The surface covered by the binder is one face of a small domain, where the edges of a few strands meet three loops. It mixes exposed aromatic rings, acidic side chains and small polar residues. The target is a DUF1795 domain-containing protein from an Oscillospiraceae bacterium, and the binder is an 85-residue minibinder. Every structure and every effect on binding described here was computed, not measured.

Target sequence: MNNTILLECENFSLSLDFQVFESDISYSSNTILSVSVSSEGFSASTTMDIDIKDIQTFCNELQKTYDSLKGEAKIQEPYGNQQYILFTGDKKGHIFVSGMLNSNGASGFWQELKFENCLDQTFLPQFLRKLTALSSKYTK

Starting binder sequence: MSKEELREIFENAVSNYDDADFEEFIKNFSREDLLRLKDFILEELKELEAEGDEDLEELKRLFYQMAKNAQKVKVLIEAEEKASN

Here is the predicted structure of the unmutated complex.
Amino acid sequence: MNNTILLECENFSLSLDFQVFESDISYSSNTILSVSVSSEGFSASTTMDIDIKDIQTFCNELQKTYDSLKGEAKIQEPYGNQQYILFTGDKKGHIFVSGMLNSNGASGFWQELKFENCLDQTFLPQFLRKLTALSSKYTK
Amino acid sequence: MSKEELREIFENAVSNYDDADFEEFIKNFSREDLLRLKDFILEELKELEAEGDEDLEELKRLFYQMAKNAQKVKVLIEAEEKASN
């Protein structure tokens, strides 16, 4: 069953696909998040190794950011500053999205994309609703 | 698997690291041993990052790559187990 959650705007798209390993839930590395981003003609596809329990925190923080148009919410790999996706409020009615994604590719050459864009916040409610529904399966 | 065993595996892999050799070596590990190895690698990376030494960036990227390879093998084992059932 495909569990892809999309955020698509005119000059930015983000696709998140979660593969949760439920038998591993007690470990900090229990989910493969497949990420595809397109921002202003640049694109990347890679995976992030995450803890699905952290997605509940992210959803709560993104909801607060959406409601107040300030603050931030971040999806971060648990090790280092290697990969993340960050949403921030600008106090003017927009939410910025930014991040760093990387991959070693099939040939072992390092690739990375650092991106940023401004979202029309009208696209966030559906994205957040789907993501919250997914994350709630792994919390009490 | 003990912490001493994990350290030995980790240090041997670092000493002449190659993605394909590492993948081949660990592909026969159980899922749980792969998770323990990955957690060990991630702790070593976290300690390396805490030192804050820019001269260690190549080593940080090596440890990061090792963790991603262990995850890749775990995913392949999961897929094979599903196909067999």
């Amino acid at each position: 069953m495909n569990n892809t959650i999309l955020l698509e705007c005119e000059n930015f798209s983000l696709s998140l696909d979660f593969q949760v390993f439920e038998s591993d839930i007690s470990y900090s590395s229990n989910t493969i998040l497949s990420v595809s981003v397109s921002s202003e003609g640049f694109s990347a596809s890679t995976t992030m190794d995450i803890d699905i329990k952290d997605i509940q925190t992210f959803c709560n923080e993104l909801q607060k950011t959406y409601d107040s148009l300030k603050g931030e919410a971040k999806i971060q790999e648990p090790y280092g500053n290697q990969q993340y996706i960050l949403f921030t409020g600008d106090k003017k009615g927009h939410i910025f999205v930014s991040g760093m994604l990387n991959s070693n590719g099939a040939s072992g050459f390092w690739q990375e994309l650092k991106f940023e864009n401004c979202l029309d916040q009208t696209f966030l409610p559906q994205f957040l609703r789907k993501l919250t529904a997914l994350s709630s399966k792994y919390t009490k | 698997m003990s912490k001493e065993e994990l350290r030995e595996i980790f240090e041997n892999a670092v000493s002449n690291y190659d993605d394909a050799d590492f993948e081949e070596f660990i592909k026969n590990f159980s899922r749980e041993d792969l998770l323990r190895l990955k957690d060990f690698i991630l702790e070593e990376l976290k300690e390396l990052e805490a030192e804050g030494d820019e001269d260690l960036e190549e080593l940080k990227r090596l440890f990061y790559q090792m963790a991603k390879n262990a995850q890749k093998v775990k995913v392949l084992i999961e897929a094979e187990e599903k196909a067999s059932n």

On the target, Phe21 to Asp24 and Tyr27 to Ser29 lay in loops, next to the strand residues Ile32, Thr47 and Asp49. A further loop carried Glu77 to Asn81. The binder approached with helices 3 and 4. In the starting model, its Leu35 lay against target Asp24 and Tyr27, its Leu42 and Leu45 against Tyr79, and its Val75 and Glu78 against Phe21. Binder Tyr64 reached Glu77, Gln83 and Asn102, while binder Lys68 paired with Glu77. This starting design was the first baseline.

The first candidate carried Leu42His, on helix 3. The mutation was predicted to be harmful, and the baseline stayed. Leu42 had rested on target Tyr79. The model did not settle on a placement for the variant, so the loss cannot be traced to any particular contact.

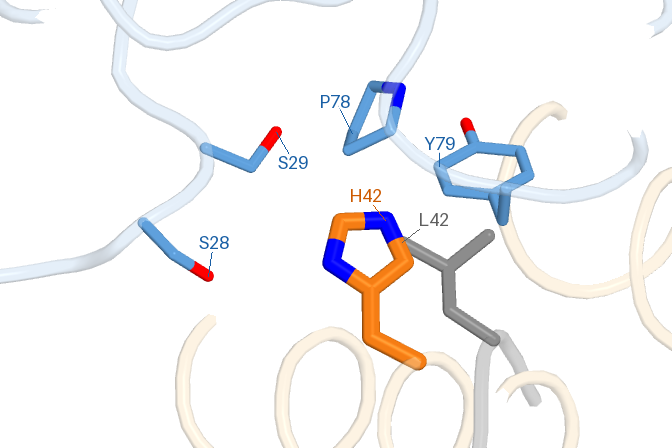
Close-up of Leu42His with target Ser28, Ser29, Pro78 and Tyr79; the old side chain is gray, the new one orange and the target's residues blue. The close-ups each come from a single predicted structure, whose polar contacts are dashed; the text follows the consensus of the predictions, so the two can differ.

The next candidate combined Leu35Asn/Leu42His/Lys46Leu, all on helix 3. The modelled interaction got stronger, and this became the new baseline. Asn35 kept Leu35's contacts with target Asp24 and Tyr27 and added a hydrogen bond to Asp24, probably because a polar amide suits an acid better than a greasy side chain does. His42 still lay against Tyr79, and residue 46 had no steady contact before or after. Elsewhere, binder Lys74 gained contact with Phe21, and binder Glu78 no longer sat close to the like-charged Asp24. The three mutations were not separated, so none can claim the gain.

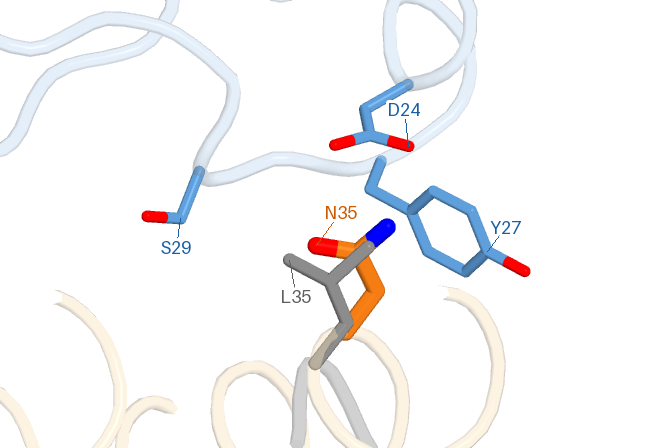
Close-up of Leu35Asn with target Asp24, Tyr27 and Ser29.

Another candidate carried Asp39Leu/Arg61Phe/Ala67Met/Gln71Arg. The set was predicted to be very harmful, and the baseline stayed. Before the change, Asp39 touched target Tyr27 and hydrogen-bonded to Ser28, Arg61 lay on Trp110, Ala67 on Tyr79, and Gln71 on Ile32 and Asp49. No reliable arrangement emerged for the variant. Extra bulk at position 67, close to Tyr79, may have contributed, but the mutations cannot be told apart.

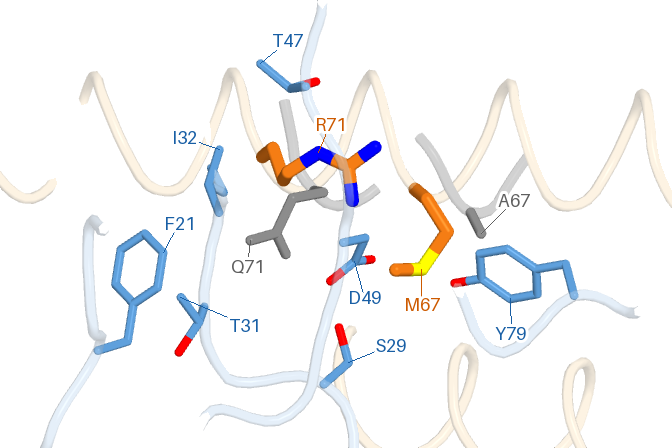
Close-up of Gln71Arg and Ala67Met, with the variant laid onto the earlier design's pose, beside target Phe21, Ser29, Thr31, Ile32, Thr47, Asp49 and Tyr79.

Asn35Tyr/His42Trp/Ala67Trp placed three large aromatic side chains on the binder. The modelled interaction got much weaker, so the baseline was kept. Asn35 had held target Asp24 and touched Tyr27, while His42 and Ala67 had both rested on Tyr79. The new contacts were left unresolved. Crowding is a plausible cause, since all three side chains grew, but no single one can be blamed.

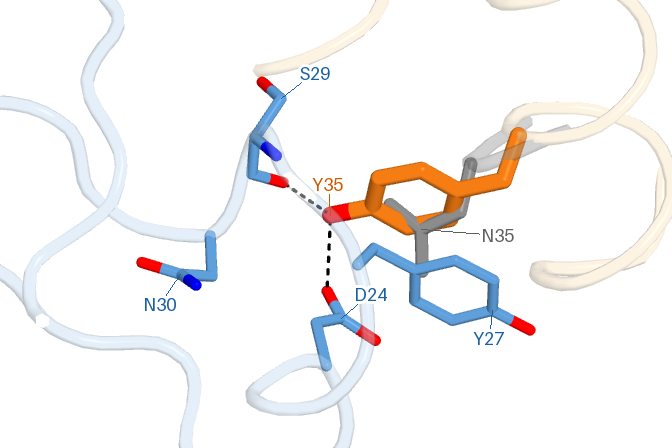
Close-up of Asn35Tyr with target Asp24, Tyr27, Ser29 and Asn30.

Glu78Tyr, near the end of helix 4, was tested alone. It was predicted to be helpful and was carried forward as the new baseline. Glu78 had touched only target Phe21. Tyr78 kept that contact, reached Asp24 as well and hydrogen-bonded to it. The likely reason is that a neutral hydroxyl can bond with an acid that another acid would repel. The gain came despite small losses elsewhere: binder Lys38 gave up a hydrogen bond to Ser29, and Glu49 its contact with Gly80.

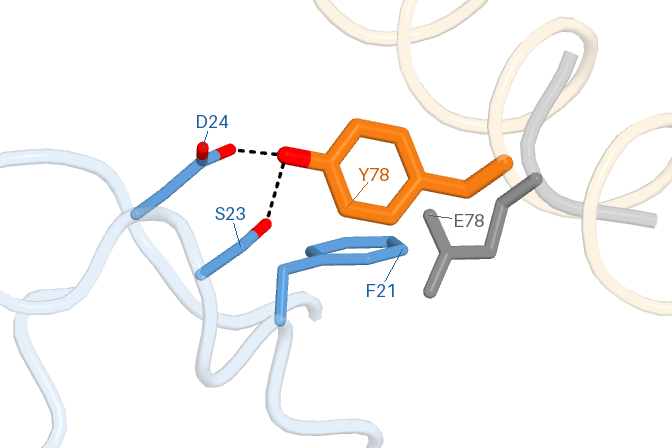
Close-up of Glu78Tyr with target Phe21, Ser23 and Asp24.

Leu45Met, in the middle of helix 3, was also tested alone. It was predicted to be harmless, with no real change either way, and the baseline stayed. Both side chains lay on target Tyr79, as might be expected of two greasy residues of similar size. Around them, binder Arg31 gained a salt bridge with Asp24, while Tyr78 lost its contacts with that same residue.

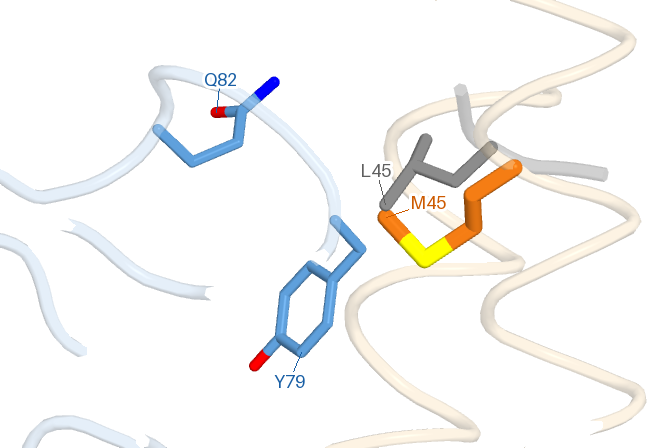
Close-up of Leu45Met with target Tyr79 and Gln82.

The following candidate carried Leu45Val/Gln65Leu/Lys68Glu/Val75Leu. The modelled interaction got weaker, and the baseline stayed. Lys68 had formed a salt bridge with target Glu77 and a hydrogen bond to the backbone of Thr47; Glu68 made only fleeting contact with Gly80 and Asn81. Placing a negative charge near Glu77 probably hurt. Val45 also lost Tyr79, Leu65 found no steady partner, and Leu75 stayed on Ile32. The whole binder shifted, however, so the blame cannot be divided cleanly.

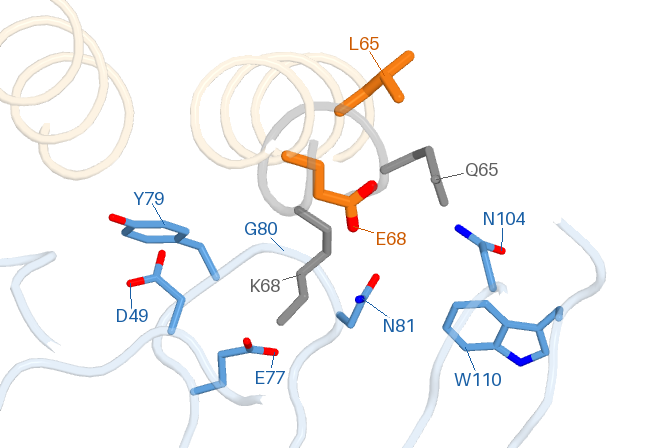
Close-up of Lys68Glu and Gln65Leu with target Asp49, Glu77, Tyr79, Gly80, Asn81, Asn104 and Trp110.

Glu32Val/Asn35Tyr/Asp39Arg/Tyr78Asn came next. Together they were predicted to be very harmful, and the baseline stayed. Asn35 and Tyr78 had both hydrogen-bonded to target Asp24, and Tyr78 had also covered Phe21. Glu32 and Asp39 had made only slight contact around Tyr27. The variant's own contacts could not be read with confidence. Replacing the aromatic ring at 78 with a small amide may have exposed Phe21, though three other changes came with it.

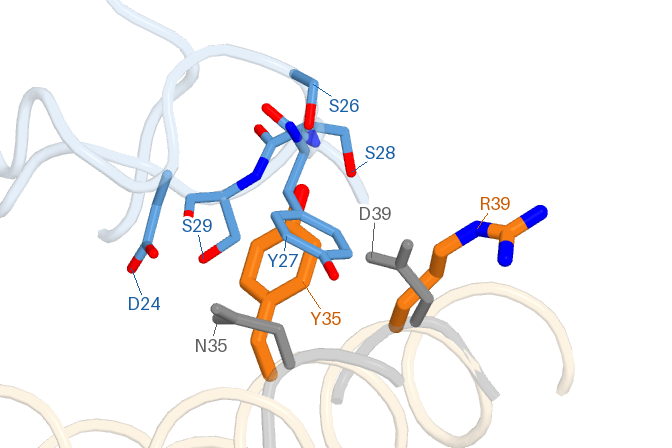
Close-up of Asn35Tyr and Asp39Arg, with the variant laid onto the earlier design's pose, beside target Asp24, Ser26, Tyr27, Ser28 and Ser29.

Tyr64Thr changed a single residue on helix 4. The mutation was predicted to be harmful, and the baseline stayed. Tyr64 had hydrogen-bonded to target Glu77, Gln83 and Asn102 and lain against Tyr79, Gln82 and Trp110. Thr64 touched only Gln82, presumably because it is too small to span the same ground. New contacts elsewhere, including a salt bridge from binder Arg31 to Asp24, did not make up the loss.

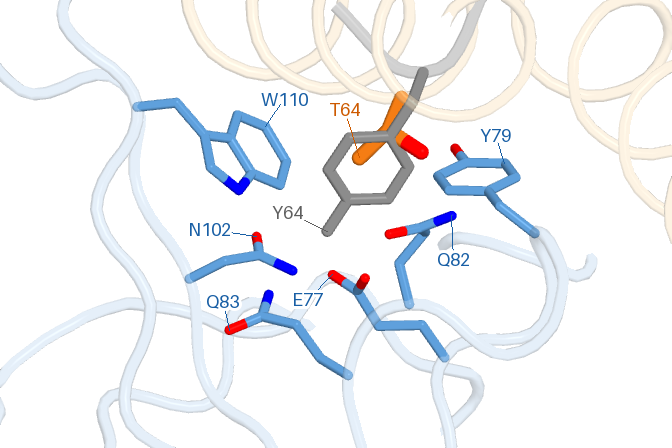
Close-up of Tyr64Thr with target Glu77, Tyr79, Gln82, Gln83, Asn102 and Trp110.

Asn35Gln/Tyr78Phe altered two residues that met target Asp24. The modelled interaction got weaker, and the baseline stayed. Gln35 still touched Tyr27 but hydrogen-bonded to the backbone of Ser29 instead of to Asp24. Phe78 stayed on Phe21 but, lacking a hydroxyl, could not bond to Asp24. Leaving that acid without either partner is the likeliest cause, though the two changes were not separated.

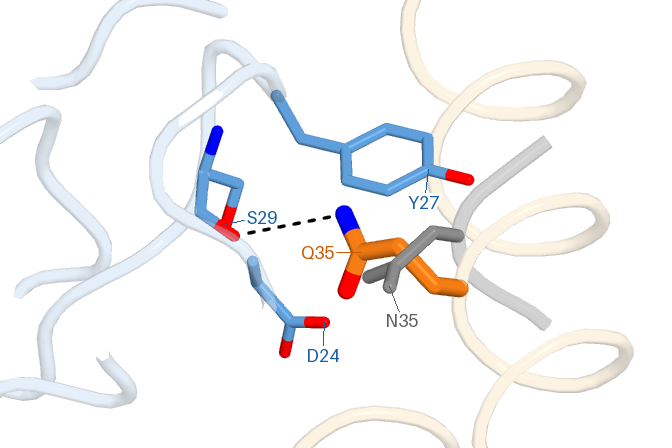
Close-up of Asn35Gln with target Asp24, Tyr27 and Ser29.

Asn35Arg/Leu45Ile was a second pair on helix 3. It was predicted to be very harmful, and the baseline stayed. Asn35 had bonded to target Asp24, and Leu45 had covered Tyr79. A positive charge near Asp24 might look attractive on paper, but the model gave no dependable placement for the variant, and the contacts do not explain the size of the drop.

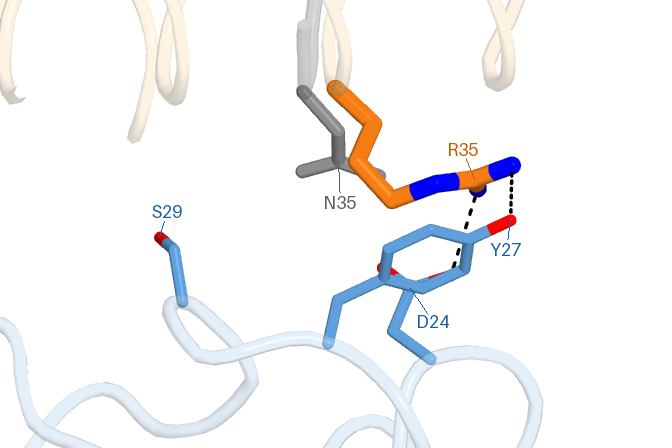
Close-up of Asn35Arg with target Asp24, Tyr27 and Ser29.

Glu49Gln, toward the end of helix 3, was tested alone. It was predicted to be harmless, leaving the strength essentially level, and the baseline stayed. Glu49 had hydrogen-bonded to target Gln82. Gln49 did the same and added a hydrogen bond to the backbone of Tyr79. The negative charge therefore seems to matter little here.

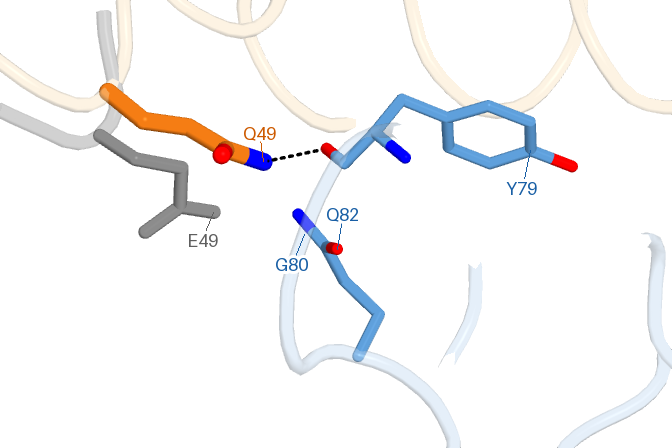
Close-up of Glu49Gln with target Tyr79, Gly80 and Gln82.

Gln71Asn, facing the strands from helix 4, was another single mutation. The modelled interaction was about as strong as before, and the baseline stayed. Asn71 still touched target Ile32 and now hydrogen-bonded to Asp49, where Gln71 had only lain against it. Binder Lys38 and Lys68 also gained hydrogen bonds, to Ser29 and Thr47, but Tyr64 lost its hold on Asn102. Gains and losses may simply have cancelled.

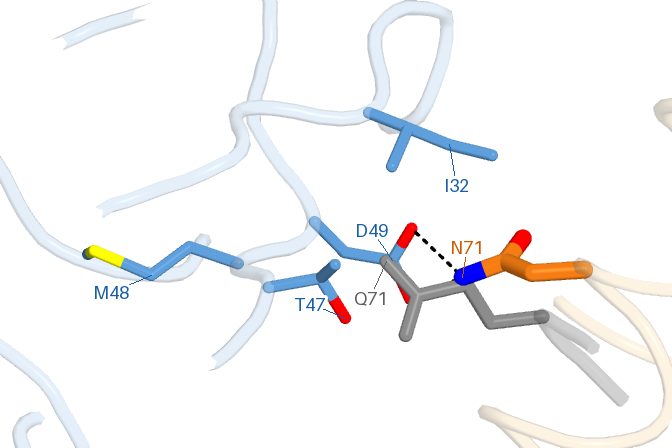
Close-up of Gln71Asn with target Ile32, Thr47, Met48 and Asp49.

The candidate after that carried Lys38His/Asp39Lys/Gln65Asn/Lys74His. This set was predicted to be very harmful, and the baseline stayed. Lys38 had paired with target Asp49. Lys74 had paired with Asp24, lain on Phe21 and bonded to the backbone of Ser29. Asp39 and Gln65 had made only passing contacts. Histidine is mostly uncharged, so Lys38His may have weakened the pairing with Asp49, but the variant's unresolved placement leaves this open.

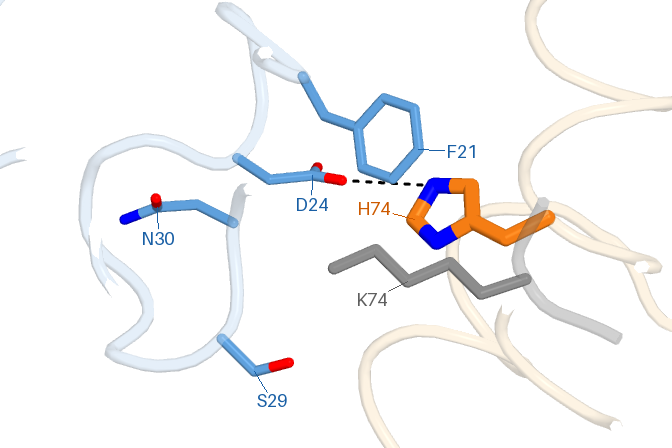
Close-up of Lys74His with target Phe21, Asp24, Ser29 and Asn30.

Leu45Ala/Gln65Arg changed one residue on each helix. The modelled interaction got weaker, and the baseline stayed. Ala45 still met target Tyr79, but it is smaller than leucine and probably covered less of the ring. Residue 65 grazed Asn104 both before and after. Binder Tyr64 lost contact with Gln82 and Asn102, and Val75 with Ile32, while Arg31 gained a salt bridge with Asp24.

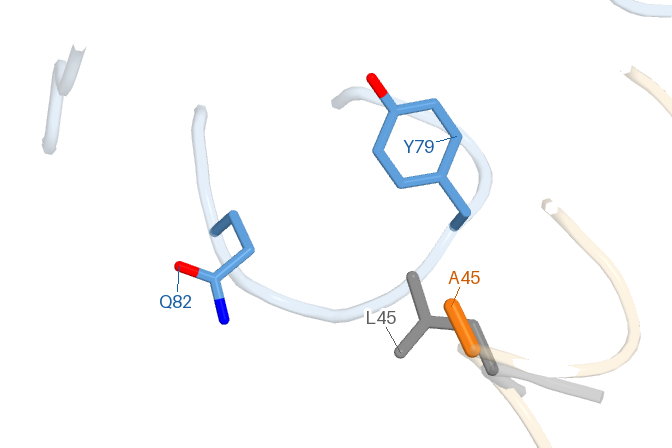
Close-up of Leu45Ala with target Tyr79 and Gln82.

Leu45Phe/Tyr64Leu/Lys68Arg/Tyr78Phe was tried as a set. The modelled interaction got much weaker, and the baseline stayed. Leu64 kept target Tyr79 and Gln82 but lost the hydrogen bonds to Glu77, Gln83 and Asn102. Phe78 kept Phe21 and lost Asp24. Phe45 stayed on Tyr79, and Arg68 kept its salt bridge with Glu77 but gave up the backbone of Thr47. The loss of two tyrosine hydroxyls fits the result, though it was not tested apart from the rest.

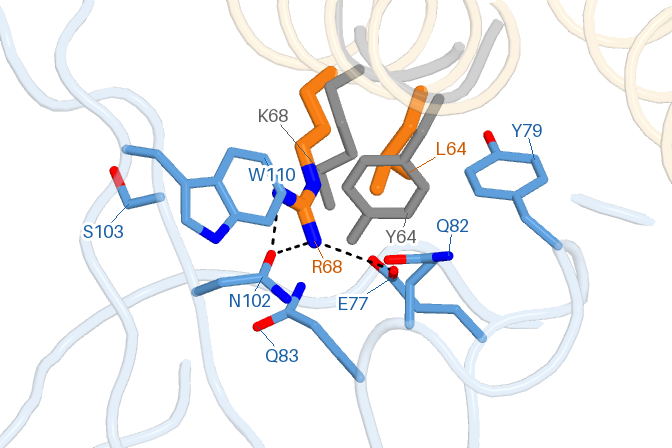
Close-up of Tyr64Leu and Lys68Arg with target Glu77, Tyr79, Gln82, Gln83, Asn102, Ser103 and Trp110.

Glu32Ser/Tyr64Lys/Gln71Ser followed. Together they were predicted to be harmful, and the baseline stayed. Lys64 formed a salt bridge with target Glu77 and lay on Trp110, but lost Tyr79, Gln82, Gln83 and Asn102. One good charge pairing probably could not replace the broad reach of tyrosine. Ser71 kept Ile32 and bonded to Asp49, and residue 32 hardly met Tyr27 in either form. Binder Lys68 also lost its salt bridge with Glu77.

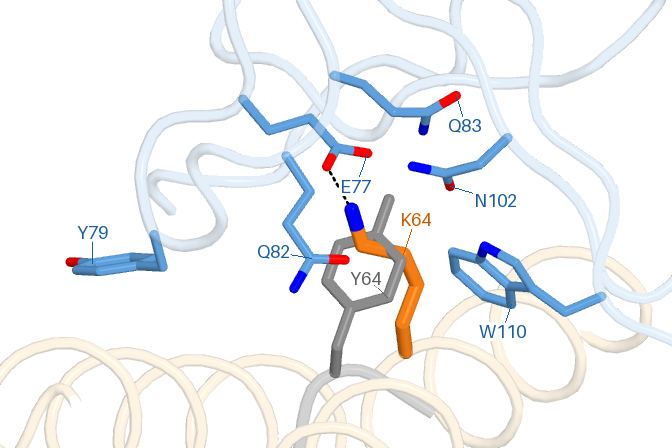
Close-up of Tyr64Lys with target Glu77, Tyr79, Gln82, Gln83, Asn102 and Trp110.

Lys60Ile/Arg61Asn/Gln71Asn/Lys74Leu altered four residues on helix 4. The modelled interaction got stronger, and the set became the new baseline. Leu74 gave up Lys74's salt bridge with target Asp24 and its bond to the backbone of Ser29, but stayed on Phe21. Binder Arg31 now paired with Asp24, which may have covered the lost charge. Asn71 again touched Ile32 and bonded to Asp49. Asn61 traded Trp110 for faint contact with Asn81 and Asn104, and Ile60 only grazed Gly80. Gln71Asn alone had made no difference, so the gain lay in the other changes or in the combination.

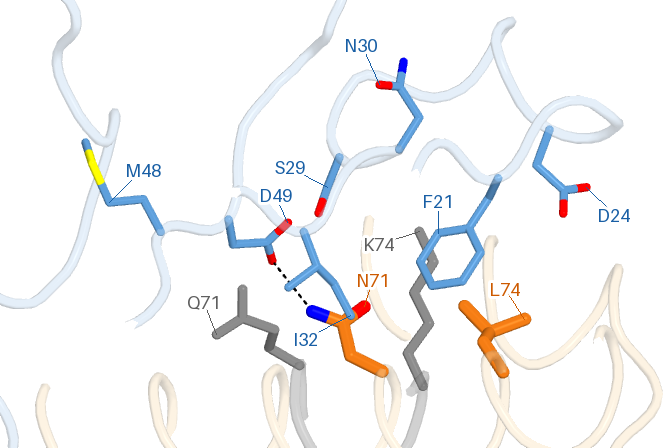
Close-up of Gln71Asn and Lys74Leu with target Phe21, Asp24, Ser29, Asn30, Ile32, Met48 and Asp49.

Leu45Met/Ala70Ile brought back a mutation seen earlier, with a new partner on helix 4. The pair was predicted to be helpful and became the new baseline. Met45 lay on target Tyr79 just as Leu45 had, residue 70 had no steady contact in either form, and binder Glu49 lost its touch on Tyr79. The contacts therefore do not explain the gain. Leu45Met had been neutral by itself on an earlier baseline, so Ala70Ile or the altered surroundings may have mattered.

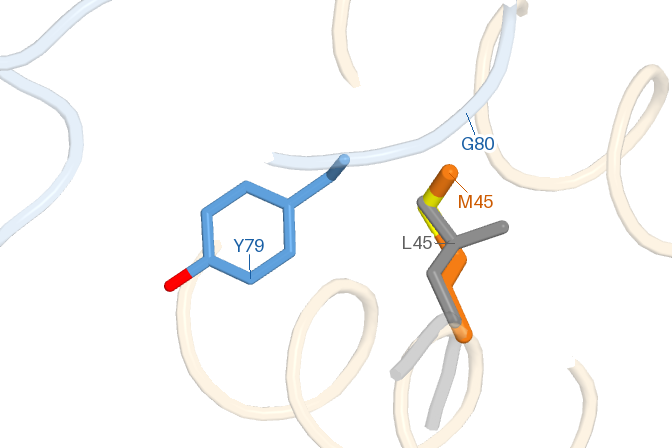
Close-up of Leu45Met with target Tyr79 and Gly80.

That last baseline was the best design overall, with a modelled interaction far stronger than the starting design's.

Final binder sequence: MSKEELREIFENAVSNYDDADFEEFIKNFSREDLNRLKDFIHEEMLELEAEGDEDLEELINLFYQMAKNINKVLVLIYAEEKASN

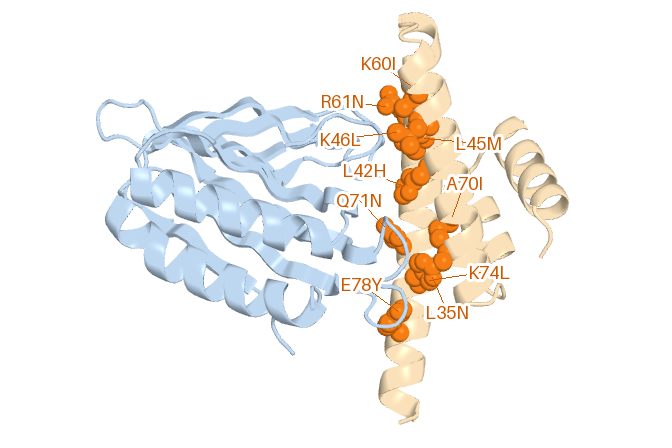
The whole final complex, with the target pale blue, the binder pale orange, and the side chains that differ from the start shown as orange spheres.

What did the predictions favor against this target? Around Asp24 and Phe21, they favored tyrosine at binder position 78, which gave a gain by itself; phenylalanine and asparagine there appeared only in weaker sets. They also favored asparagine at 35, where glutamine, arginine and tyrosine all came in losing company. Arg31 could supply the positive charge for Asp24, and leucine at 74 was acceptable against Phe21.

Around Glu77 and Tyr79, Tyr64 looked central: threonine alone was harmful, and leucine and lysine appeared only in weaker sets. Lysine suited position 68 near Glu77, where a negative charge is best avoided. Position 45 wanted a flexible, greasy side chain, leucine or methionine; alanine, valine, isoleucine and phenylalanine were all in losing sets. Bulk at 67 is a risk, though never tested alone. Histidine at 42 was harmful alone on the starting design, yet was part of the best one, so its value depends on its neighbors.

Near Ile32 and Asp49, asparagine and glutamine at 71 served equally well. In short, the predictions favored a tyrosine hydroxyl or small amide beside the acids, greasy cover over the rings, and no added negative charge near Asp24 or Glu77.